# Varying a nanobody against a GNAT family N-acetyltransferase

Our target was a GNAT family N-acetyltransferase: MTEHESAQQEQGQQQGRGTVRLRRGAAEDAGAVTQVFLASRAAAMPYLPRVHSDEDTLAWITHVVLPDSTVWVAESEQGDVLGFASLEGTELDHLYLRPDVLRRGIGSRLLAQVREASPEELTLHVFQRNTAARAFYERHGFTAVDFNDGSRNEENEPDATYRWVAGG

The starting nanobody, numbered sequentially along its chain: EVQLVESGGGVVQPGGSLRLSCAASGSFVSLLNMYWYRQAAGIERELIATITSNGIAKYVDSVKGRFTISRDNSENTMYLQMNSLRAEDTGLYYCAAKPPYSRSRDDYWGQGTLVTVSS

The two are predicted to dock like this:
């Protein structure tokens, strides 16, 4: 659910970079996707309690996220997974980037893939204190439609529901 | 889909014991942290015990020392051993688990099993 994308900044970051490619995620990506998931949450949301071990998180990515969702990965020329997004129906379940690749437009490119797959609408959940992620979704045309006290999520952290509808 | 079914409730006298079971089904249930809640009439459900996927248990003060939570991941079953039961332990006991990582889905709940402590 949670995503982190800062305001655009592409200047001064061009040297030493290769082309980023987007592709569908596969079972072989489980380890790399798990590392992106864990690193992104730790960097963007250090206030979240640890609810699952790293091993259990890998098992969940492997046996639930990859098989039950449509997953895209953003990949460097060297084959490193830099970020991923997952879609279940019209629900954008996850959009995460490695902390060291923020502000390169990768999140926007992953979201564009998700919108191609769900072209009429999307819904997502984001923690209220994750102001960078909220700003990112608001720039991409999402509107907050609900705020709650976090009792429904396992972290017990206040979250918000955001929705995007095409044709606006 | 995760489904949870409780069993083992009944009528017992003060000082007695009961053992509750929660049978879980679904492809990832062994990965979930699991919870016992109870609900007395007219009161919101209260958390009473938790157990992590690898067996680490926690309890609220009102049941600590009297109740023991455990799990058998090979059978996908969680248990609550309740000893030294008191009248205030009367209520519906629910097995629960939360969806991993802030998805839009509601918590998984069983339908509850009734425990009545009375003479």
């Amino acid at each position: 659910m949670t995503e982190h994308e800062s305001a655009q900044q592409e200047q001064g970051q061009q040297q030493g970079r290769g082309t980023v490619r987007l592709r569908r995620g596969a079972a072989e990506d489980a380890g790399a996707v798990t590392q992106v998931f864990l690193a992104s949450r730790a960097a963007a949301m250090p206030y979240l309690p640890r609810v699952h071990s790293d091993e259990d998180t890998l098992a969940w990515i492997t046996h639930v996220v990859l098989p039950d969702s449509t997953v895209w990965v953003a990949e460097s020329e060297q084959g490193d997974v830099l970020g991923f997004a997952s879609l279940e129906g019209t629900e954008l379940d996850h959009l995460y980037l490695r902390p060291d690749v923020l502000r390169r437009g990768i999140g926007s490119r992953l979201l564009a893939q998700v919108r191609e797959a769900s072209p009429e609408e999307l819904t997502l959940h984001v923690f209220q204190r994750n102001t960078a992620a909220r700003a990112f979704y608001e720039r991409h045309g999402f509107t907050a439609v609900d705020f709650n006290d976090g009792s429904r999520n396992e972290e017990n952290e206040p979250d918000a529901t955001y929705r995007w509808v095409a044709g606006g | 889909e995760v489904q949870l079914v409780e069993s083992g409730g009944g009528v017992v006298q003060p000082g007695g014991s009961l053992r509750l079971s929660c049978a879980a089904s679904g492809s990832f249930v062994s990965l979930l942290n699991m919870y016992w809640y109870r609900q007395a009439a007219g009161i919101e459900r209260e958390l009473i015990a938790t157990i992590t996927s690898n067996g680490i248990a926690k309890y609220v003060d009102s049941v600590k020392g009297r109740f023991t939570i455990s799990r058998d991941n090979s059978e996908n079953t969680m248990y609550l051993q309740m000893n030294s039961l008191r009248a205030e332990d009367t209520g519906l006991y629910y097995c629960a688990a939360k969806p991993p990582y802030s998805r839009s889905r509601d918590d998984y709940w069983g339908q509850g099993t009734l425990v009545t402590v009375s003479s």

Nothing here was measured: both the structures and the effects on binding were computed predictions.

## Round 1: P99->T/Y101->R

P99->T/Y101->R, in the binder's CDR3 loop, scored far below the starting design, our first reference. P99 had only grazed target E154. But Y101 had nestled against target F37, R41, H52, T57 and W60, hydrogen bonding to T57 and, through the backbone, to E154. Arginine plausibly suited that partly aromatic pocket poorly, though the variant could not be placed reliably.

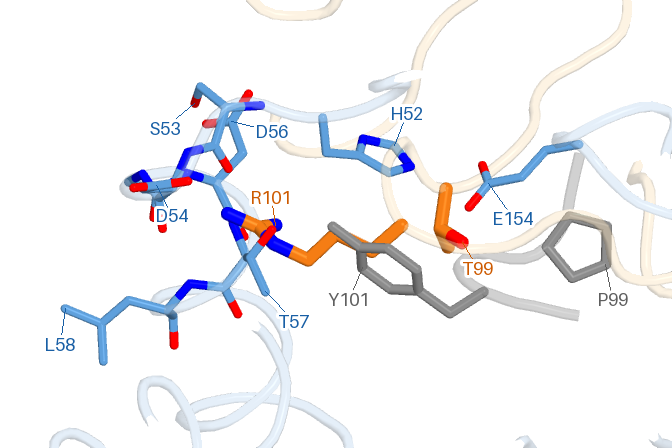
P99->T/Y101->R laid onto the reference pose near target H52, T57 and E154, with old side chains gray, new ones orange and target residues blue. Each close-up shows one of several predicted models, with close polar atoms joined by dashes; the text follows the consensus of the predictions, so the two can differ.

## Round 2: N33->V/Y101->N

N33->V/Y101->N was predicted to bind worse than the reference. N33, in CDR1, had just brushed target V51 and H52, so the likelier cost was trading tyrosine's broad ring for a small amide. Without a dependable pose, that remained an inference.

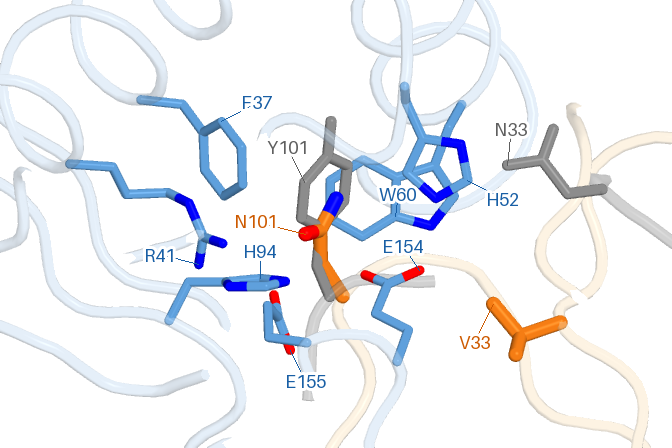
N33->V/Y101->N with target F37, R41, H52 and W60.

## Round 3: K98->N/P100->A

The CDR3 pair K98->N/P100->A was expected to hurt. K98 had rested against target N153 and E154, and P100 against target W60. A shorter side chain at 98 and the loss of proline's rigidity could each have loosened the fit, but the new pose was uncertain.

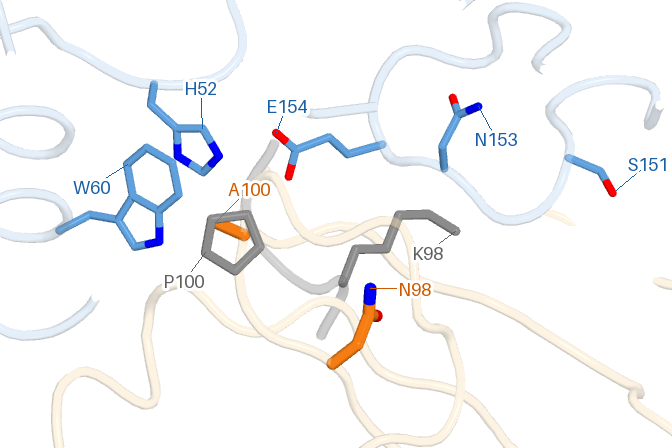
K98->N/P100->A with target W60, N153 and E154.

## Round 4: L31->F/Y101->R

With L31->F/Y101->R, predicted binding was far worse. L31, in CDR1, had leaned on the target helix at A59 and W60, and no trustworthy pose showed whether phenylalanine fitted there. Both variants with arginine at 101 had now fallen steeply, which implicated it without isolating it.

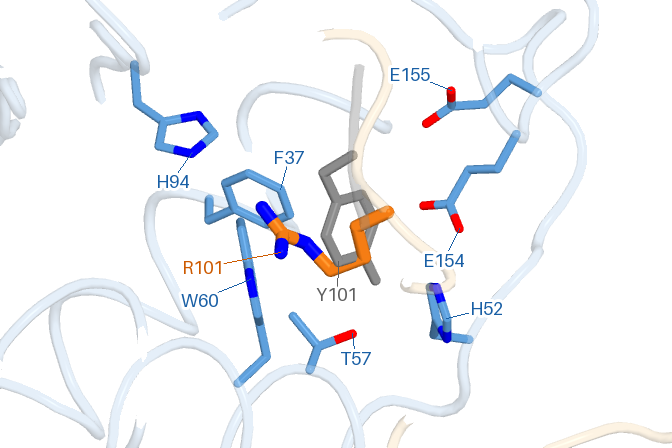
Y101->R laid onto the reference pose among target F37, H52, T57 and W60.

## Round 5: P100->R/S102->T

P100->R/S102->T scored below the reference. In CDR3, S102 had scarcely reached target M1, while P100 had offered target W60 a compact, nonpolar ring. Long, charged arginine was perhaps a poor substitute, although the variant's contacts could not be established.

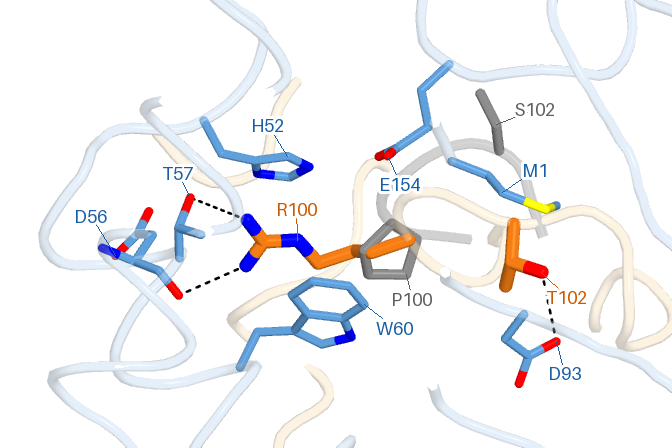
P100->R/S102->T with target M1, H52 and W60.

## Round 6: F28->Y/N33->L

F28->Y/N33->L, both in CDR1, scored above the reference and was carried forward. Where F28 had touched target V64, Y28 lay against target H63 and hydrogen bonded to it. L33 exchanged asparagine's glancing contacts for packing against the target loop at N153 and E154.

The pose also moved. Binder Y37 and S53 gained hydrogen bonds to target R152 and H52, respectively, and binder N54 met target V51, while binder L31 and S104 left target W60 and E91. The added hydroxyl, the nonpolar leucine or both may have helped.

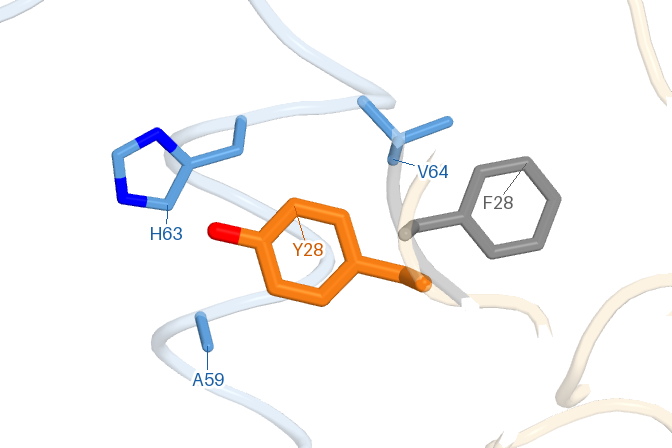
F28->Y with target A59, H63 and V64.

## Round 7: Y101->Q/R103->Y

Against the new reference, Y101->Q/R103->Y was predicted to bind far worse. Q101 hydrogen bonded to target R41, E154 and E155, but kept only F37 of its packing partners. Nearby in CDR3, Y103 removed a positive charge beside target R41 and made new hydrogen bonds, yet gave up target F127 and D159. The polar gains apparently could not repay the lost packing.

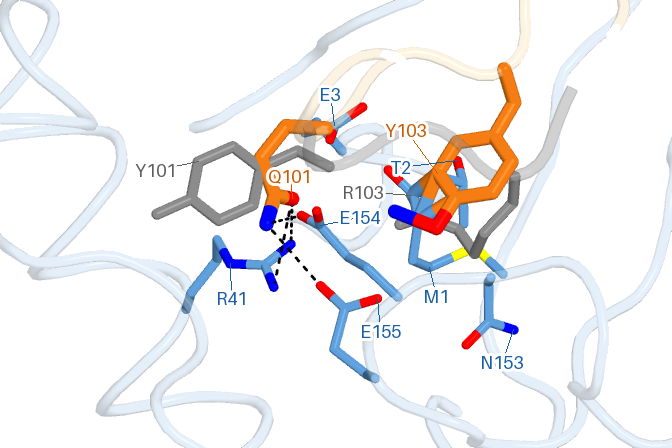
Y101->Q/R103->Y with target M1, R41, E154 and E155.

## Round 8: L33->P/R105->G

L33->P/R105->G was expected to hurt badly. L33's packing against target N153 and E154 vanished, as did the salt bridge from R105, in CDR3, to target D146. The binder shifted, losing its hydrogen bonds to target H63 and R152. Proline restricts a backbone and glycine frees it, so either might have reshaped a loop.

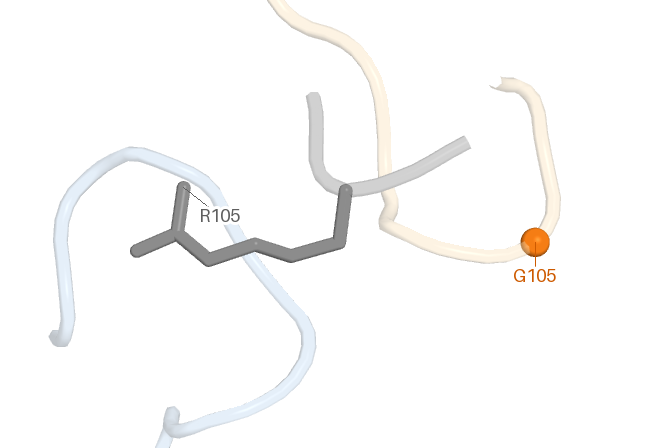
R105->G, with the old binder laid onto the new pose and no target residue near enough to draw.

## Round 9: Y28->K/L33->I

Y28->K/L33->I scored far below the reference. K28 stayed against target H63 and even formed a salt bridge with target D68, while I33 kept target E154 but lost N153. The pose moved, breaking the hydrogen bonds from binder Y37 and S53. Isoleucine branches closer to the backbone than leucine and may have fitted less well, though lysine could also have driven the shift.

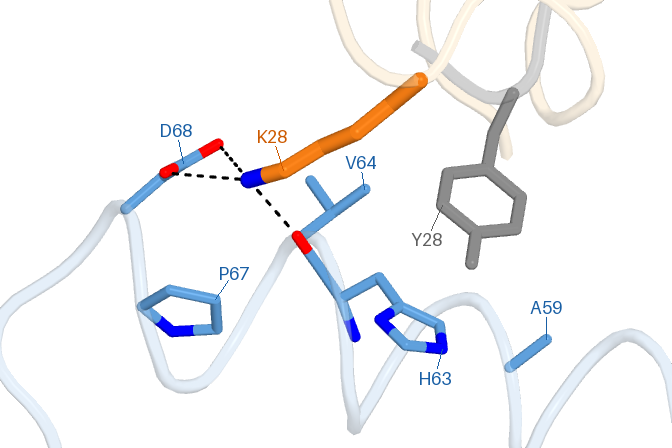
Y28->K with target H63, V64 and D68.

## Round 10: N54->V/R105->K

Predicted binding worsened with N54->V/R105->K. In CDR2, valine only skimmed target V51, where asparagine had packed. K105 kept the positive charge but not the salt bridge to target D146. Either loss could have mattered.

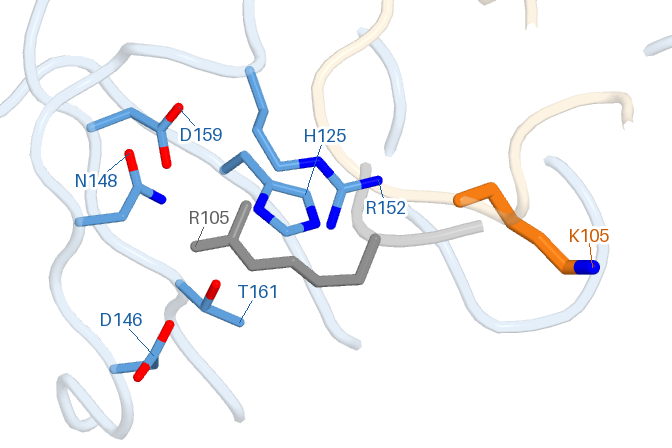
R105->K with target D146, N148 and R152.

## Round 11: Y101->F/R105->S

Y101->F/R105->S scored about level with the reference and was not kept. F101 lost the hydrogen bond to target T57 but preserved all of tyrosine's packing. S105 gave up the bridge to target D146, and binder T52 gained contact with target E154. Unless opposing effects cancelled, the ring mattered more than its hydroxyl, and the salt bridge was dispensable.

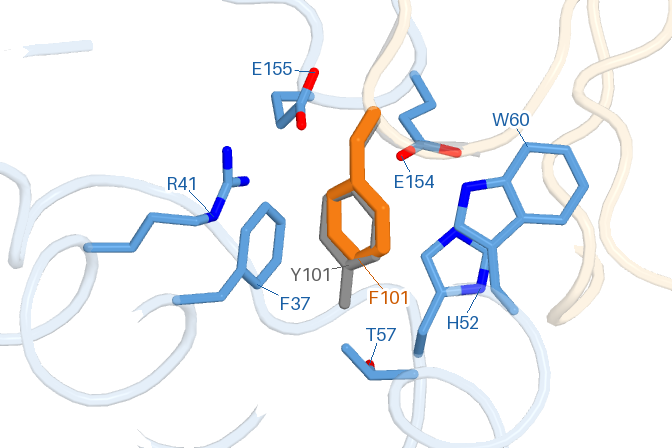
Y101->F among target F37, R41, H52, T57 and W60.

## Round 12: K58->F/Y101->W

K58->F/Y101->W was predicted to bind worse. In CDR2, F58 touched target N156 as lysine had. W101 stayed in the pocket but lost contact with target R41 and the hydrogen bond to T57, and binder Y28 lost its bond to target H63. The larger ring may have unsettled the surrounding fit.

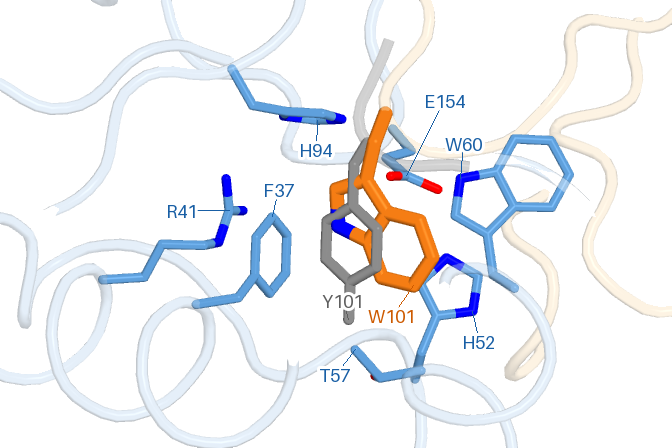
Y101->W among target F37, R41, T57 and W60.

## Round 13: S104->D/R105->F

The CDR3 mutations S104->D/R105->F were expected to hurt. Serine had hardly touched target E91, whereas aspartate pressed a negative charge against that acid. F105 traded the bridge to target D146 for packing against R152. Since round 11 had tolerated losing that bridge, repulsion was a reasonable suspect.

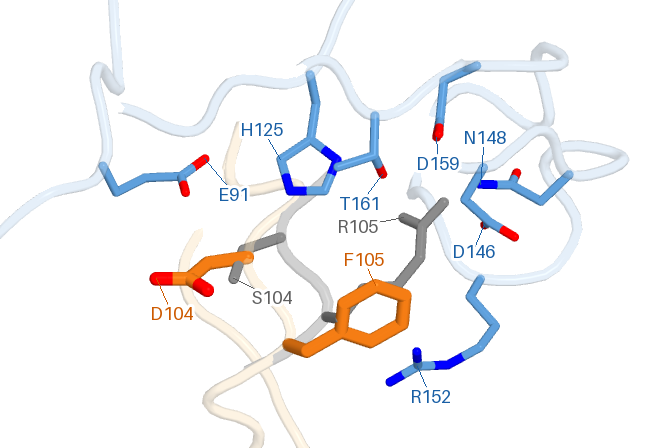
S104->D/R105->F with target E91, D146 and R152.

## Round 14: K98->E/S102->H

K98->E/S102->H scored below the reference. K98 had sat near positively charged target R152, so you might have expected glutamate to pair with it, but the two hardly met. H102 made only glancing contacts, and its binder neighbour R103 moved away from target D159 and R41. The contacts offered no clear explanation.

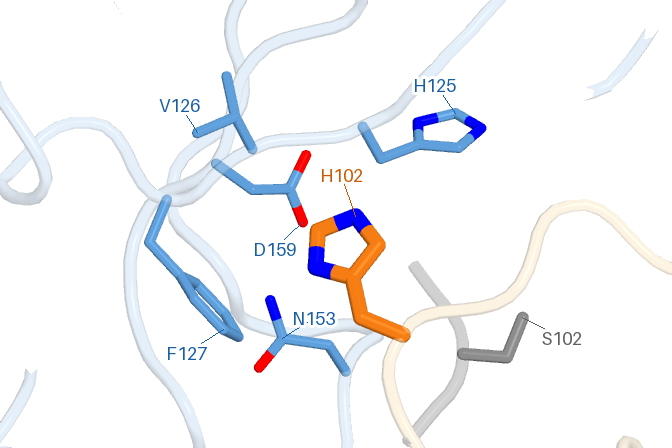
S102->H with target F127, N153 and D159.

## Round 15: Y35->F/K58->R

Y35->F/K58->R was predicted to bind better and became the reference. In CDR1, F35 settled against target R152, which tyrosine had only brushed. R58, like lysine, lay against target N156. Dropping the hydroxyl may have let the ring sit closer, or arginine's flat end may have packed better, but neither mutation was tested alone.

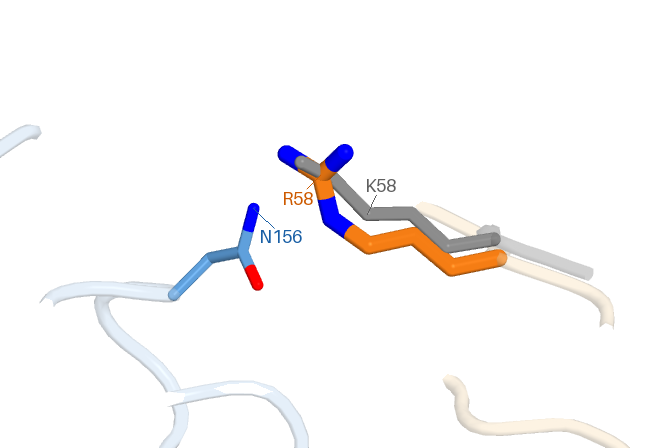
K58->R beside target N156.

## Round 16: S53->D/R105->Y

S53->D/R105->Y scored below that reference. In CDR2, D53 kept the hydrogen bond to target H52 but brought a negative charge near target D56. R105 had no lasting contact in this reference, whereas Y105 hydrogen bonded to target D146 and N148. Repulsion, or binder R103's lost salt bridge to target E155, may have outweighed those gains.

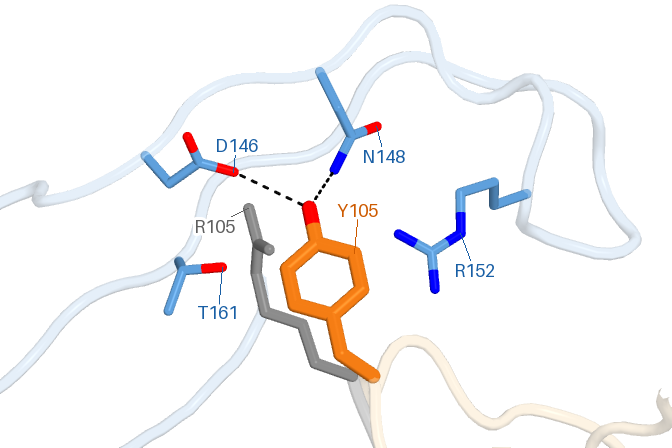
R105->Y with target D146, N148 and R152.

## What this target wants from a binder

The best design carried F28->Y/N33->L/Y35->F/K58->R and scored far above the start, with a confidently predicted interface.

Its sequence: EVQLVESGGGVVQPGGSLRLSCAASGSYVSLLLMFWYRQAAGIERELIATITSNGIARYVDSVKGRFTISRDNSENTMYLQMNSLRAEDTGLYYCAAKPPYSRSRDDYWGQGTLVTVSS

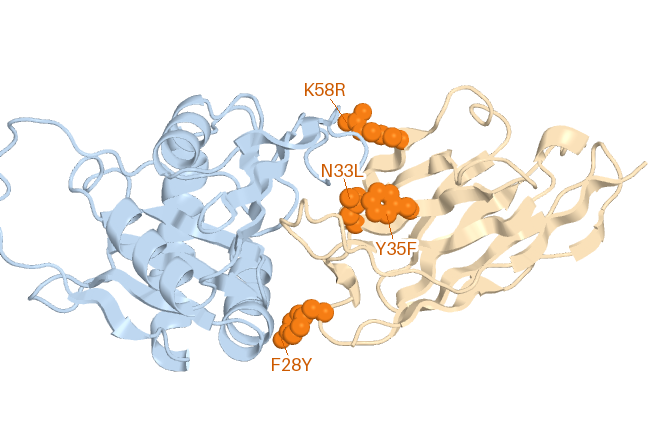
The final complex, with the target pale blue, the binder pale orange and F28->Y/N33->L/Y35->F/K58->R as orange spheres.

So what did the predictions favor? At the centre, they favored tyrosine or phenylalanine at binder position 101, filling the pocket formed by target F37, R41, H52, T57 and W60. Beside it, compact P100 met target H52 and W60, and long, positive R103 lay along target H125 and F127 while bridging to E3 and E155.

Around that centre, they favored two pairs of binder residues. One was Y28 with L33, offering a hydrogen-bonding ring to target H63 and a nonpolar surface to N153 and E154. The other was F35 with R58, against target R152 and N156. Binder framework residues Y37 and L47 also held target R152, and small, neutral S53 and N54 met target H52 and V51.

The predictions disfavored variants with a charged, small polar or oversized residue at binder position 101, replacements for P100, proline or isoleucine at 33, and acids at 53 or 104, close to the target's own acids. Because every round changed two residues, each single-position preference was an inference. Overall, the predictions favored keeping close packing over adding polar contacts at its expense.